# Worked Problems in Binder Design: A Minibinder Against a DUF2769 Domain-Containing Protein

The target is the DUF2769 domain-containing protein from Archaeoglobi archaeon.

Target sequence: MRLEELRIEFAKPICICRSCPSYPKDGVAFCRAGKSEREVEKVYCICYRCWIYRTEGLEGEFFCIHGKAKEDIWDKIRKKRED

Starting binder sequence: SYMIMMDMFYGEVYNEQGPDGADAELEDALQMFTIEQLEFYLGNARREKNRSPRIKRIYNVLSRVLNRKRAQ

Folding the sequences together gives this model.
Amino acid sequence: MRLEELRIEFAKPICICRSCPSYPKDGVAFCRAGKSEREVEKVYCICYRCWIYRTEGLEGEFFCIHGKAKEDIWDKIRKKRED
Amino acid sequence: SYMIMMDMFYGEVYNEQGPDGADAELEDALQMFTIEQLEFYLGNARREKNRSPRIKRIYNVLSRVLNRKRAQ
């Protein structure tokens, strides 16, 4: 299984997107799976509360609007090792 | 499992450099983690260490790094 697919599949069961007041209802785990295809009404972002966000060092908010997280702590680690 | 990403990293290095190399590389990588993150991963590793010798090694590295950071 590819790394990207693993990230998505392991994010789904702990994802809190369904509890988000801005939830666009066309998916879950937008931080890994990519942005929603629907127009999202910004109410409030709860991504910072998510275990994925906190434990994997995500940055940003409203991944449902802006797309998947650009970098996490594991990406930073791998980049450092390659330098 | 919350350990999947850490176990994948460790396993890749393990396959390349063996267990001592994997321990050393994980220890270096964990310097980038906060105490909160280390505590989270340590708790998850503790629950799985009796079922996996590899997770037990990861647990020991996590414990060592966390103790060192707490002493700073």

Every structure and every effect below is computed by a structure prediction model, and none has been confirmed by experiment.

1. Problem: Explain whether the variant with Phe9→Gln and Val13→Leu, both in the binder's helix 1, gains or loses affinity for the target compared with the template, meaning the best design so far (here, the starting one).
Solution: It is predicted to lose affinity, so the template stays. In the template, Phe9 lies against target residues Trp74, Ile77 and Arg81, while Val13 only grazes Arg81. With both mutations the model no longer places the binder reliably, so no new contacts can be read. A likely reason is that polar Gln replaces a large aromatic ring against Trp74 and Ile77, but the two mutations are not separated.

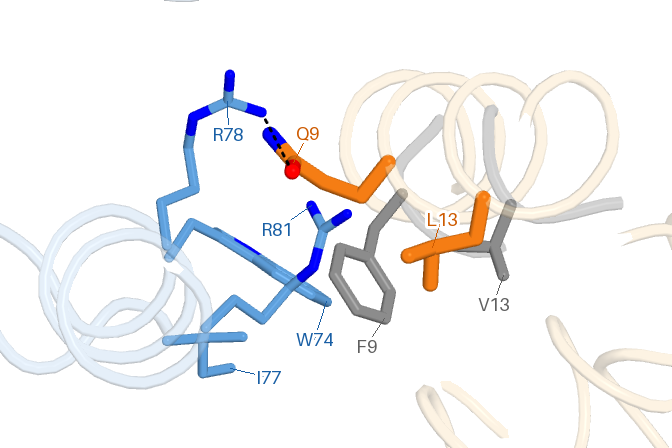
Close-up of Phe9→Gln and Val13→Leu with target residues Trp74, Ile77, Arg78 and Arg81; the old side chains are gray, the new ones orange and the target's residues blue. In every panel, a dashed line is a polar contact in that particular model; the text counts only contacts that most of the models share.

2. Problem: Would ordering Met5→Glu, in helix 1, give me a better binder than I have now?
Solution: No, an equivalent binder is predicted, and the template stays. Met5 touches the target's Leu3, Arg7 and Trp74. Glu5 gives up Leu3, keeps the other two and forms a salt bridge with Arg7, but it also sits near the acidic Glu56 and Asp72. Binder residue Tyr41 gains a hydrogen bond to Glu56. Attraction to Arg7 and repulsion from the two acids may roughly cancel.

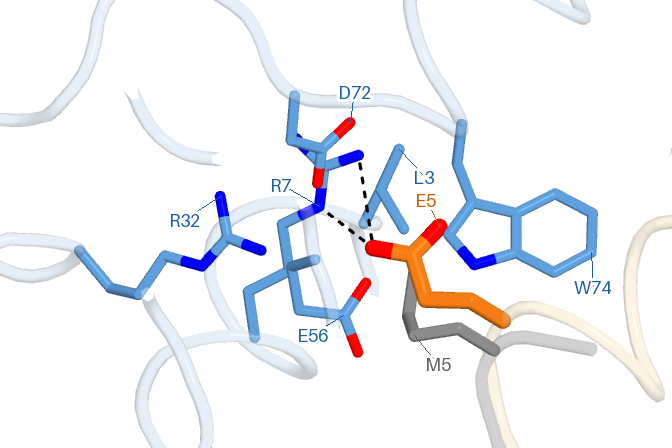
Close-up of Met5→Glu with target residues Leu3, Arg7, Arg32, Glu56, Asp72 and Trp74.

3. Problem: Suppose Tyr2→Leu, in the loop before helix 1, and Glu12→Gln, in helix 1, were present. Would this binder become a poorer binder of the target?
Solution: No, it is predicted to be about as good as before, and the template stays. Tyr2 rests against the target's Ile14; Leu2 rests against Trp51 instead, swapping one hydrophobic contact for another. Glu12 makes a salt bridge with Arg78, and neutral Gln12 makes no lasting contact. Taken together, this suggests that the Glu12 salt bridge adds little here, unless Leu2 is making up for its loss.

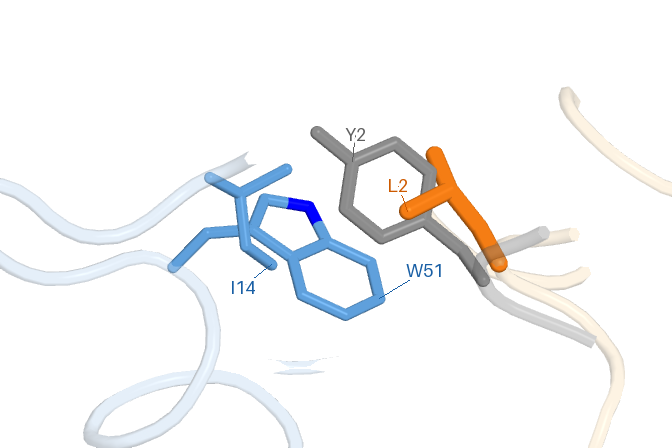
Close-up of Tyr2→Leu with target residues Ile14 and Trp51.

4. Problem: Before I put Glu25→Thr, in helix 2, on the order sheet, tell me: does it hurt binding to the target?
Solution: No, it is predicted to be essentially neutral, and the template stays. Glu25 pairs with the target's Arg81 in a salt bridge. Thr25 has no charge to offer, yet it still touches Arg81. Since this mutation is tested alone, the inference is fairly direct: in this template, the charge at position 25 is not essential.

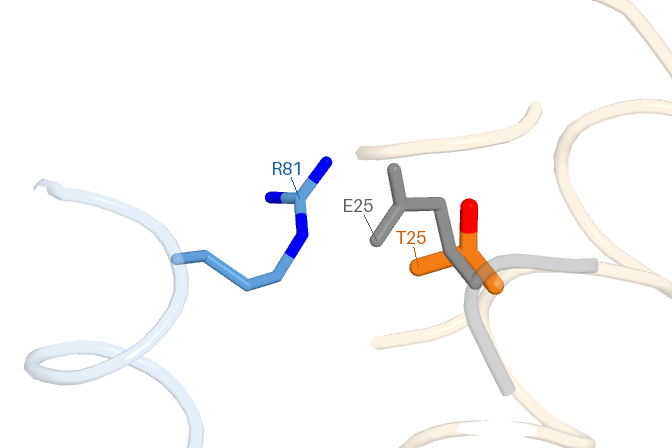
Close-up of Glu25→Thr with target residue Arg81.

5. Problem: Tell me whether the variant with Ala29→Leu, in helix 2, and Phe33→Leu, in the loop after it, gains or loses affinity for the target.
Solution: It is predicted to lose a great deal of affinity, and the template stays. Ala29 sits against the target's Ile77, and Phe33 covers Ile73, Trp74 and Ile77. The model finds no dependable placement for the double mutant. Leu is bulkier than Ala and lacks the aromatic ring of Phe, so either change could be responsible; this round cannot say which.

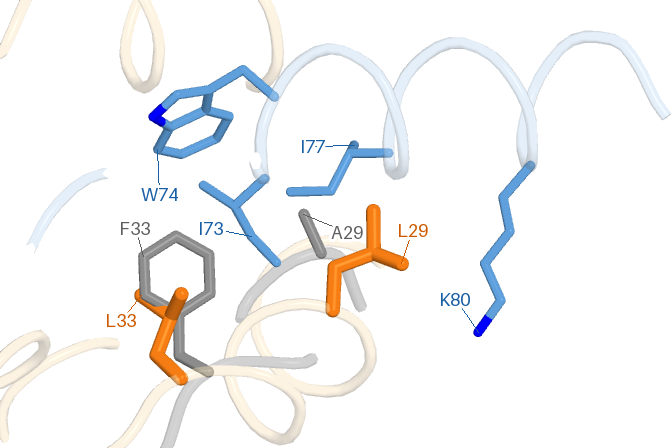
Close-up of Phe33→Leu and Ala29→Leu with target residues Ile73, Trp74, Ile77 and Lys80.

6. Problem: Rate the pair Met5→Gln, in helix 1, and Ala29→Ser, in helix 2, as positive, negative, or null for affinity.
Solution: Null, most likely, by the prediction; the template stays. Where Met5 touches Leu3, Arg7 and Trp74, Gln5 keeps Leu3 and Trp74 and adds a hydrogen bond to the target's Glu56. Ser29 still rests against Ile77, as Ala29 does. Elsewhere, Met8 lets go of Leu3 and Leu6, while Ile4 picks up Leu6. Ser is nearly as small as Ala, which probably explains why it fits.

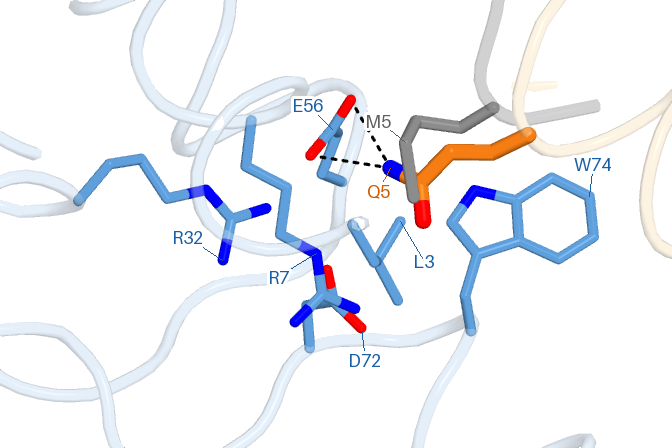
Close-up of Met5→Gln with target residues Leu3, Arg7, Arg32, Glu56, Asp72 and Trp74.

7. Problem: Explain whether the variant with Ser1→Ile, in the opening loop, and Ile4→Trp, in helix 1, gains or loses affinity for the target compared with the template.
Solution: It is predicted to lose a great deal of affinity, and the template stays. Ser1 makes only slight contact with the target's Phe10, and Ile4 sits against that same residue. The variant has no trustworthy modelled pose, so its contacts cannot explain the drop. Trp is much larger than Ile and may not fit in this template, but Ser1→Ile could equally be at fault.

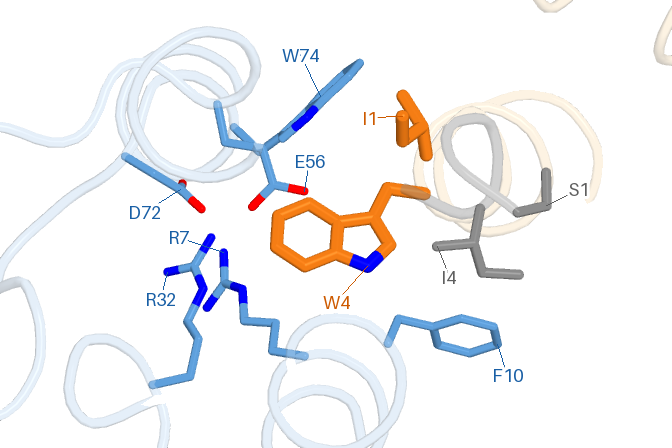
Close-up of Ile4→Trp and Ser1→Ile, laid onto the earlier design's pose, with target residues Arg7, Phe10, Arg32, Glu56, Asp72 and Trp74.

8. Problem: Would ordering Met6→Ile, in helix 1, together with Glu36→Tyr, in helix 3, give me a better binder than I have now?
Solution: No, an equivalent binder is predicted, and the template stays. Ile6 rests against the target's Trp74 just as Met6 does, one hydrophobic side chain for another. Glu36 forms a salt bridge with Arg54; Tyr36 loses that charge pairing but still lies against Arg54. Nearby, the hydrogen bond from Gln37 moves from the backbone of Arg54 to that of Thr55. Contact is largely preserved, which fits the small effect.

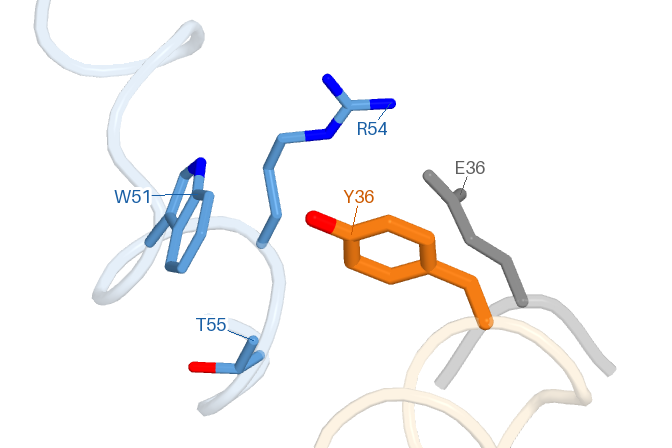
Close-up of Glu36→Tyr with target residues Trp51, Arg54 and Thr55.

9. Problem: Suppose Phe40→Gly, in helix 3, were present. Would this binder become a poorer binder of the target?
Solution: No, a better one is predicted, and this variant becomes the template. Phe40 lies against the target's Trp51 and Thr55, whereas Gly40 has no side chain and scarcely meets Trp51. Other binder residues move in: Tyr41 now rests against Trp51, the backbone of Tyr2 hydrogen-bonds to Trp51, and Asp28 forms a salt bridge with Lys80. Met5 and Met8 lose Leu3. Removing a bulky ring may make room for Tyr41, though the contacts do not prove it.

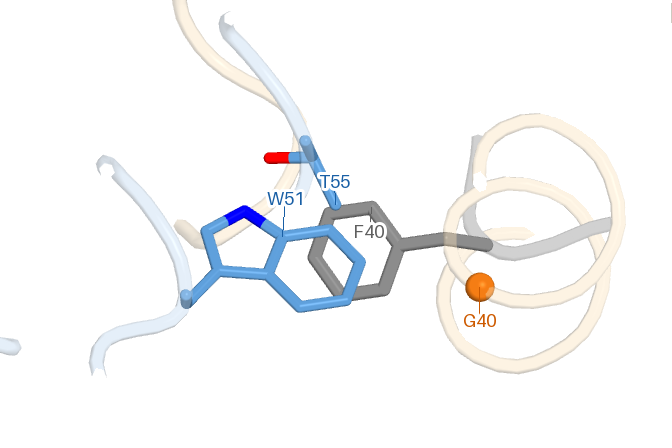
Close-up of Phe40→Gly with target residues Trp51 and Thr55.

10. Problem: Before I put Ala29→Lys, in helix 2, on the order sheet, tell me: does it hurt binding to the target?
Solution: Yes, binding is predicted to suffer badly, and the template stays. Ala29 is a small residue against the target's Ile77. With Lys29 the model cannot settle on a pose. The mutation stands alone, so the drop belongs to it: a long, positively charged side chain probably suits neither the tight space beside Ile77 nor a neighborhood that already holds Lys76, Arg78 and Arg81.

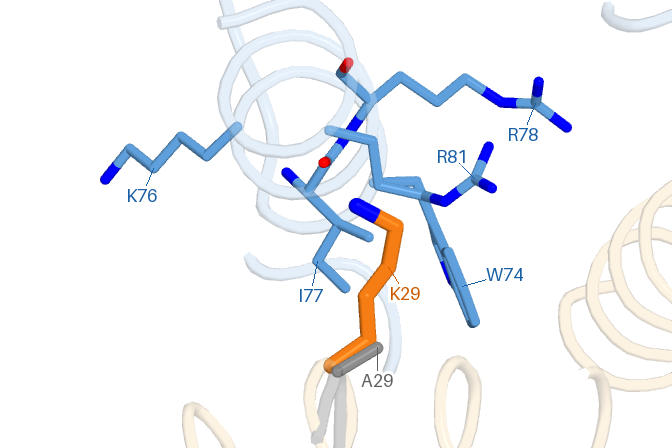
Close-up of Ala29→Lys, laid onto the earlier design's pose, with target residues Trp74, Lys76, Ile77, Arg78 and Arg81.

11. Problem: Tell me whether the variant with Glu16→Ala, in helix 1, and Ala29→Ser, in helix 2, gains or loses affinity for the target.
Solution: It is predicted to lose a great deal of affinity, and the template stays. Glu16 holds the target's Arg81 in a salt bridge, which Ala16 cannot form, and Ala29 rests against Ile77. No reliable pose remains to inspect. Ser29 was harmless in round 6, beside a different partner and in an earlier template, so suspicion falls on the lost charge at position 16, without proof.

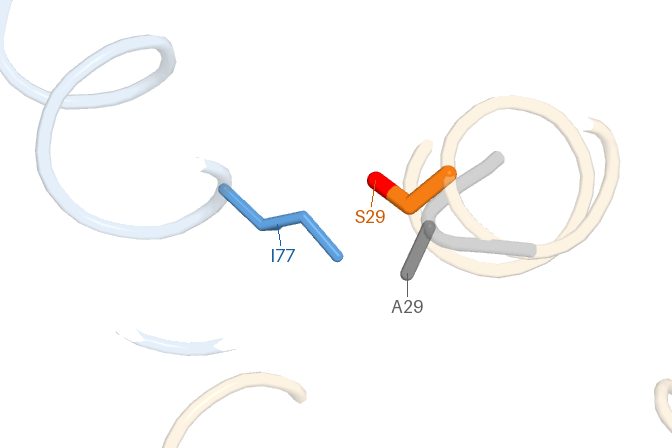
Close-up of Ala29→Ser with target residue Ile77.

12. Problem: Rate the pair Phe33→Ile, in the loop after helix 2, and Tyr41→Arg, in helix 3, as positive, negative, or null for affinity.
Solution: Strongly negative, most likely, by the prediction; the template stays. Phe33 covers the target's Ile73, Trp74 and Ile77. Tyr41 rests against Trp51 and Thr55 and hydrogen-bonds to Trp74 and to the backbone of Thr55. The model loses its confident placement when both change. Each mutation removes an aromatic ring from a well-used position, so both are plausible causes and neither can be singled out.

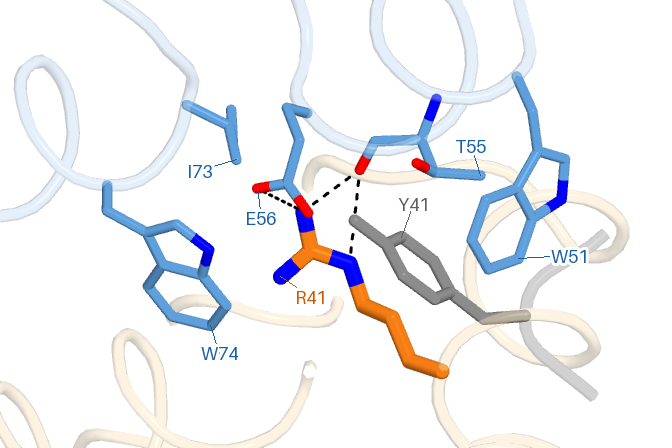
Close-up of Tyr41→Arg with target residues Trp51, Thr55, Glu56, Ile73 and Trp74.

13. Problem: Explain whether the variant with Met5→Trp, in helix 1, and Met32→Leu, in helix 2, gains or loses affinity for the target compared with the template.
Solution: It is predicted to gain affinity, and it becomes the template. Met5 touches only Arg7 and Trp74 at this stage. Trp5 reaches Leu3, Leu6, Arg7, Phe10, Glu56 and Trp74, with a hydrogen bond to Glu56. Leu32 keeps only light contact with Ile73, Lys76 and Ile77, and Glu12 loses its salt bridge with Arg78. The large aromatic surface of Trp5 is the likelier source of the gain, though the pair is not separated.

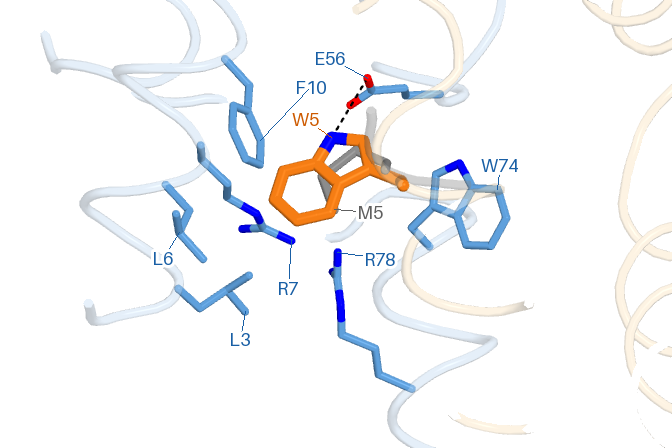
Close-up of Met5→Trp with target residues Leu3, Leu6, Arg7, Phe10, Glu56, Trp74 and Arg78.

14. Problem: Would ordering Ile4→Trp and Trp5→Glu, neighbors in helix 1, give me a better binder than I have now?
Solution: Yes, a better binder is predicted, and it becomes the template. Ile4 touches only Phe10, whereas Trp4 covers Leu3, Leu6, Arg7 and Phe10, much of what Trp5 had covered. Glu5 keeps Trp74 and forms salt bridges with Arg7 and Arg78, despite the nearby acids Glu56 and Asp72. Glu12 regains its salt bridge with Arg78. The pair seems to divide the work, aromatic bulk at 4 and charge at 5, but only the combination is tested.

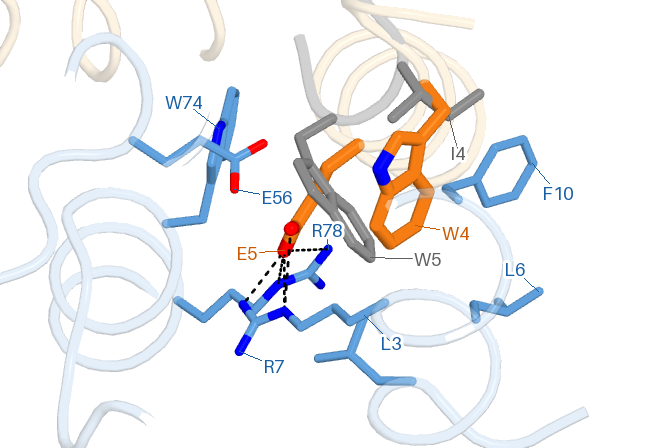
Close-up of Trp5→Glu and Ile4→Trp with target residues Leu3, Leu6, Arg7, Phe10, Glu56, Trp74 and Arg78.

15. Problem: Suppose Val13→Asp, in helix 1, and Phe33→Met, in the loop after helix 2, were present. Would this binder become a poorer binder of the target?
Solution: Yes, a far poorer one is predicted, and the template stays. Val13 has only slight contact with the target's Arg81, while Phe33 covers Ile73, Trp74 and Ile77. The variant yields no pose worth reading. Met is hydrophobic but not aromatic, so losing the ring at 33 may matter; the new charge at 13 remains a possible contributor.

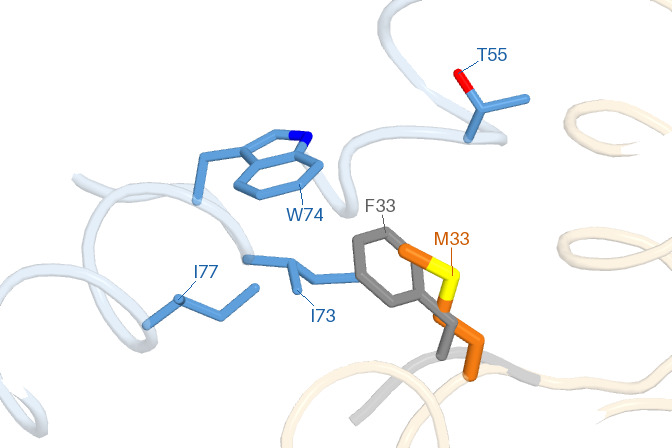
Close-up of Phe33→Met, laid onto the earlier design's pose, with target residues Thr55, Ile73, Trp74 and Ile77.

16. Problem: Before I put Phe9→Met, in helix 1, and Phe33→Trp, in the loop after helix 2, on the order sheet, tell me: does it hurt binding to the target?
Solution: Yes, binding is predicted to suffer badly, and the template stays. Trp33 meets the same three residues as Phe33: Ile73, Trp74 and Ile77. Met9 keeps Trp74 and Ile77 but trades Arg81 for Arg78. Glu12 loses its salt bridge with Arg78, and Tyr41 leaves Trp51. These shifts do not fully explain so large a drop, and the two mutations are not separated.

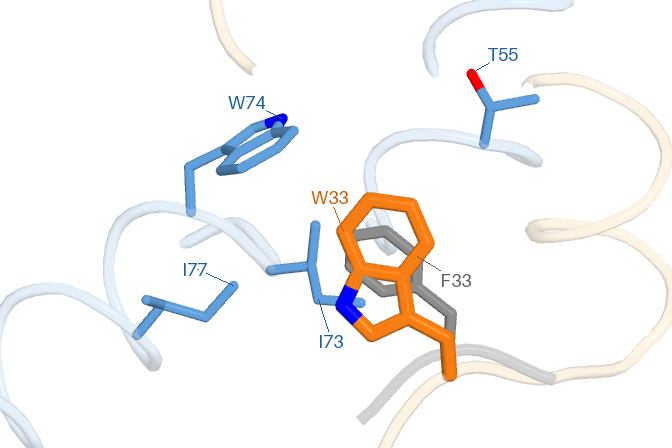
Close-up of Phe33→Trp with target residues Thr55, Ile73, Trp74 and Ile77.

The best design overall is therefore the variant from round 14, predicted to be far better than the starting one. It carries Ile4→Trp, Met5→Glu, Met32→Leu and Phe40→Gly.

Final binder sequence: SYMWEMDMFYGEVYNEQGPDGADAELEDALQLFTIEQLEGYLGNARREKNRSPRIKRIYNVLSRVLNRKRAQ

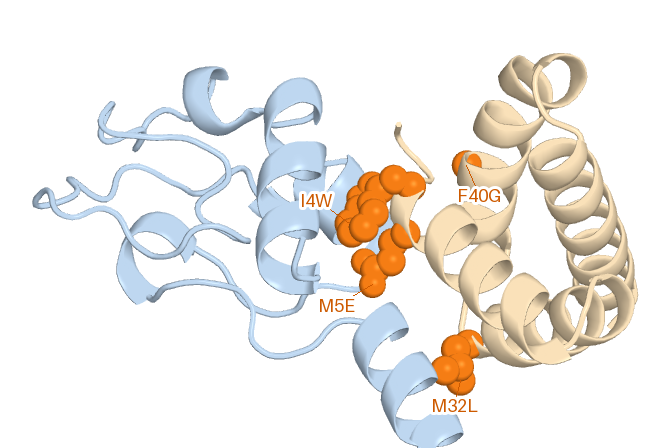
The whole final complex, with the target pale blue, the binder pale orange and the side chains that differ from the start shown as orange spheres.

What this target wants from a binder

The predictions favor a hydrophobic core edged with negative charge. At binder position 33, Phe is the choice to keep: Leu, Ile, Met and Trp all come with large losses, though always beside a second mutation. Phe9 also looks worth keeping, with the same caution. Position 29, against the target's Ile77, calls for something small. Ala serves, Ser is tolerated once, and Lys alone is very harmful.

Position 4 favors Trp over the target's Leu3, Leu6 and Phe10 when Glu sits at 5, but Trp4 fails in an earlier template beside Ser1→Ile, so context matters. Position 5 is flexible, accepting Met, Gln, Glu or Trp depending on its surroundings.

Acidic residues suit the target's Arg7, Arg78 and Arg81, but not all count equally. Glu25 is dispensable in the starting design, Glu12 appears to be, and Glu16 may matter more. In helix 3, Gly at 40 is favored over Phe, and Tyr41 is best left alone, since its one replacement, Arg, arrives with a large loss. Above all, the predictions favor avoiding long, positively charged side chains beside Ile77 and polar replacements for the aromatic residues facing Trp74.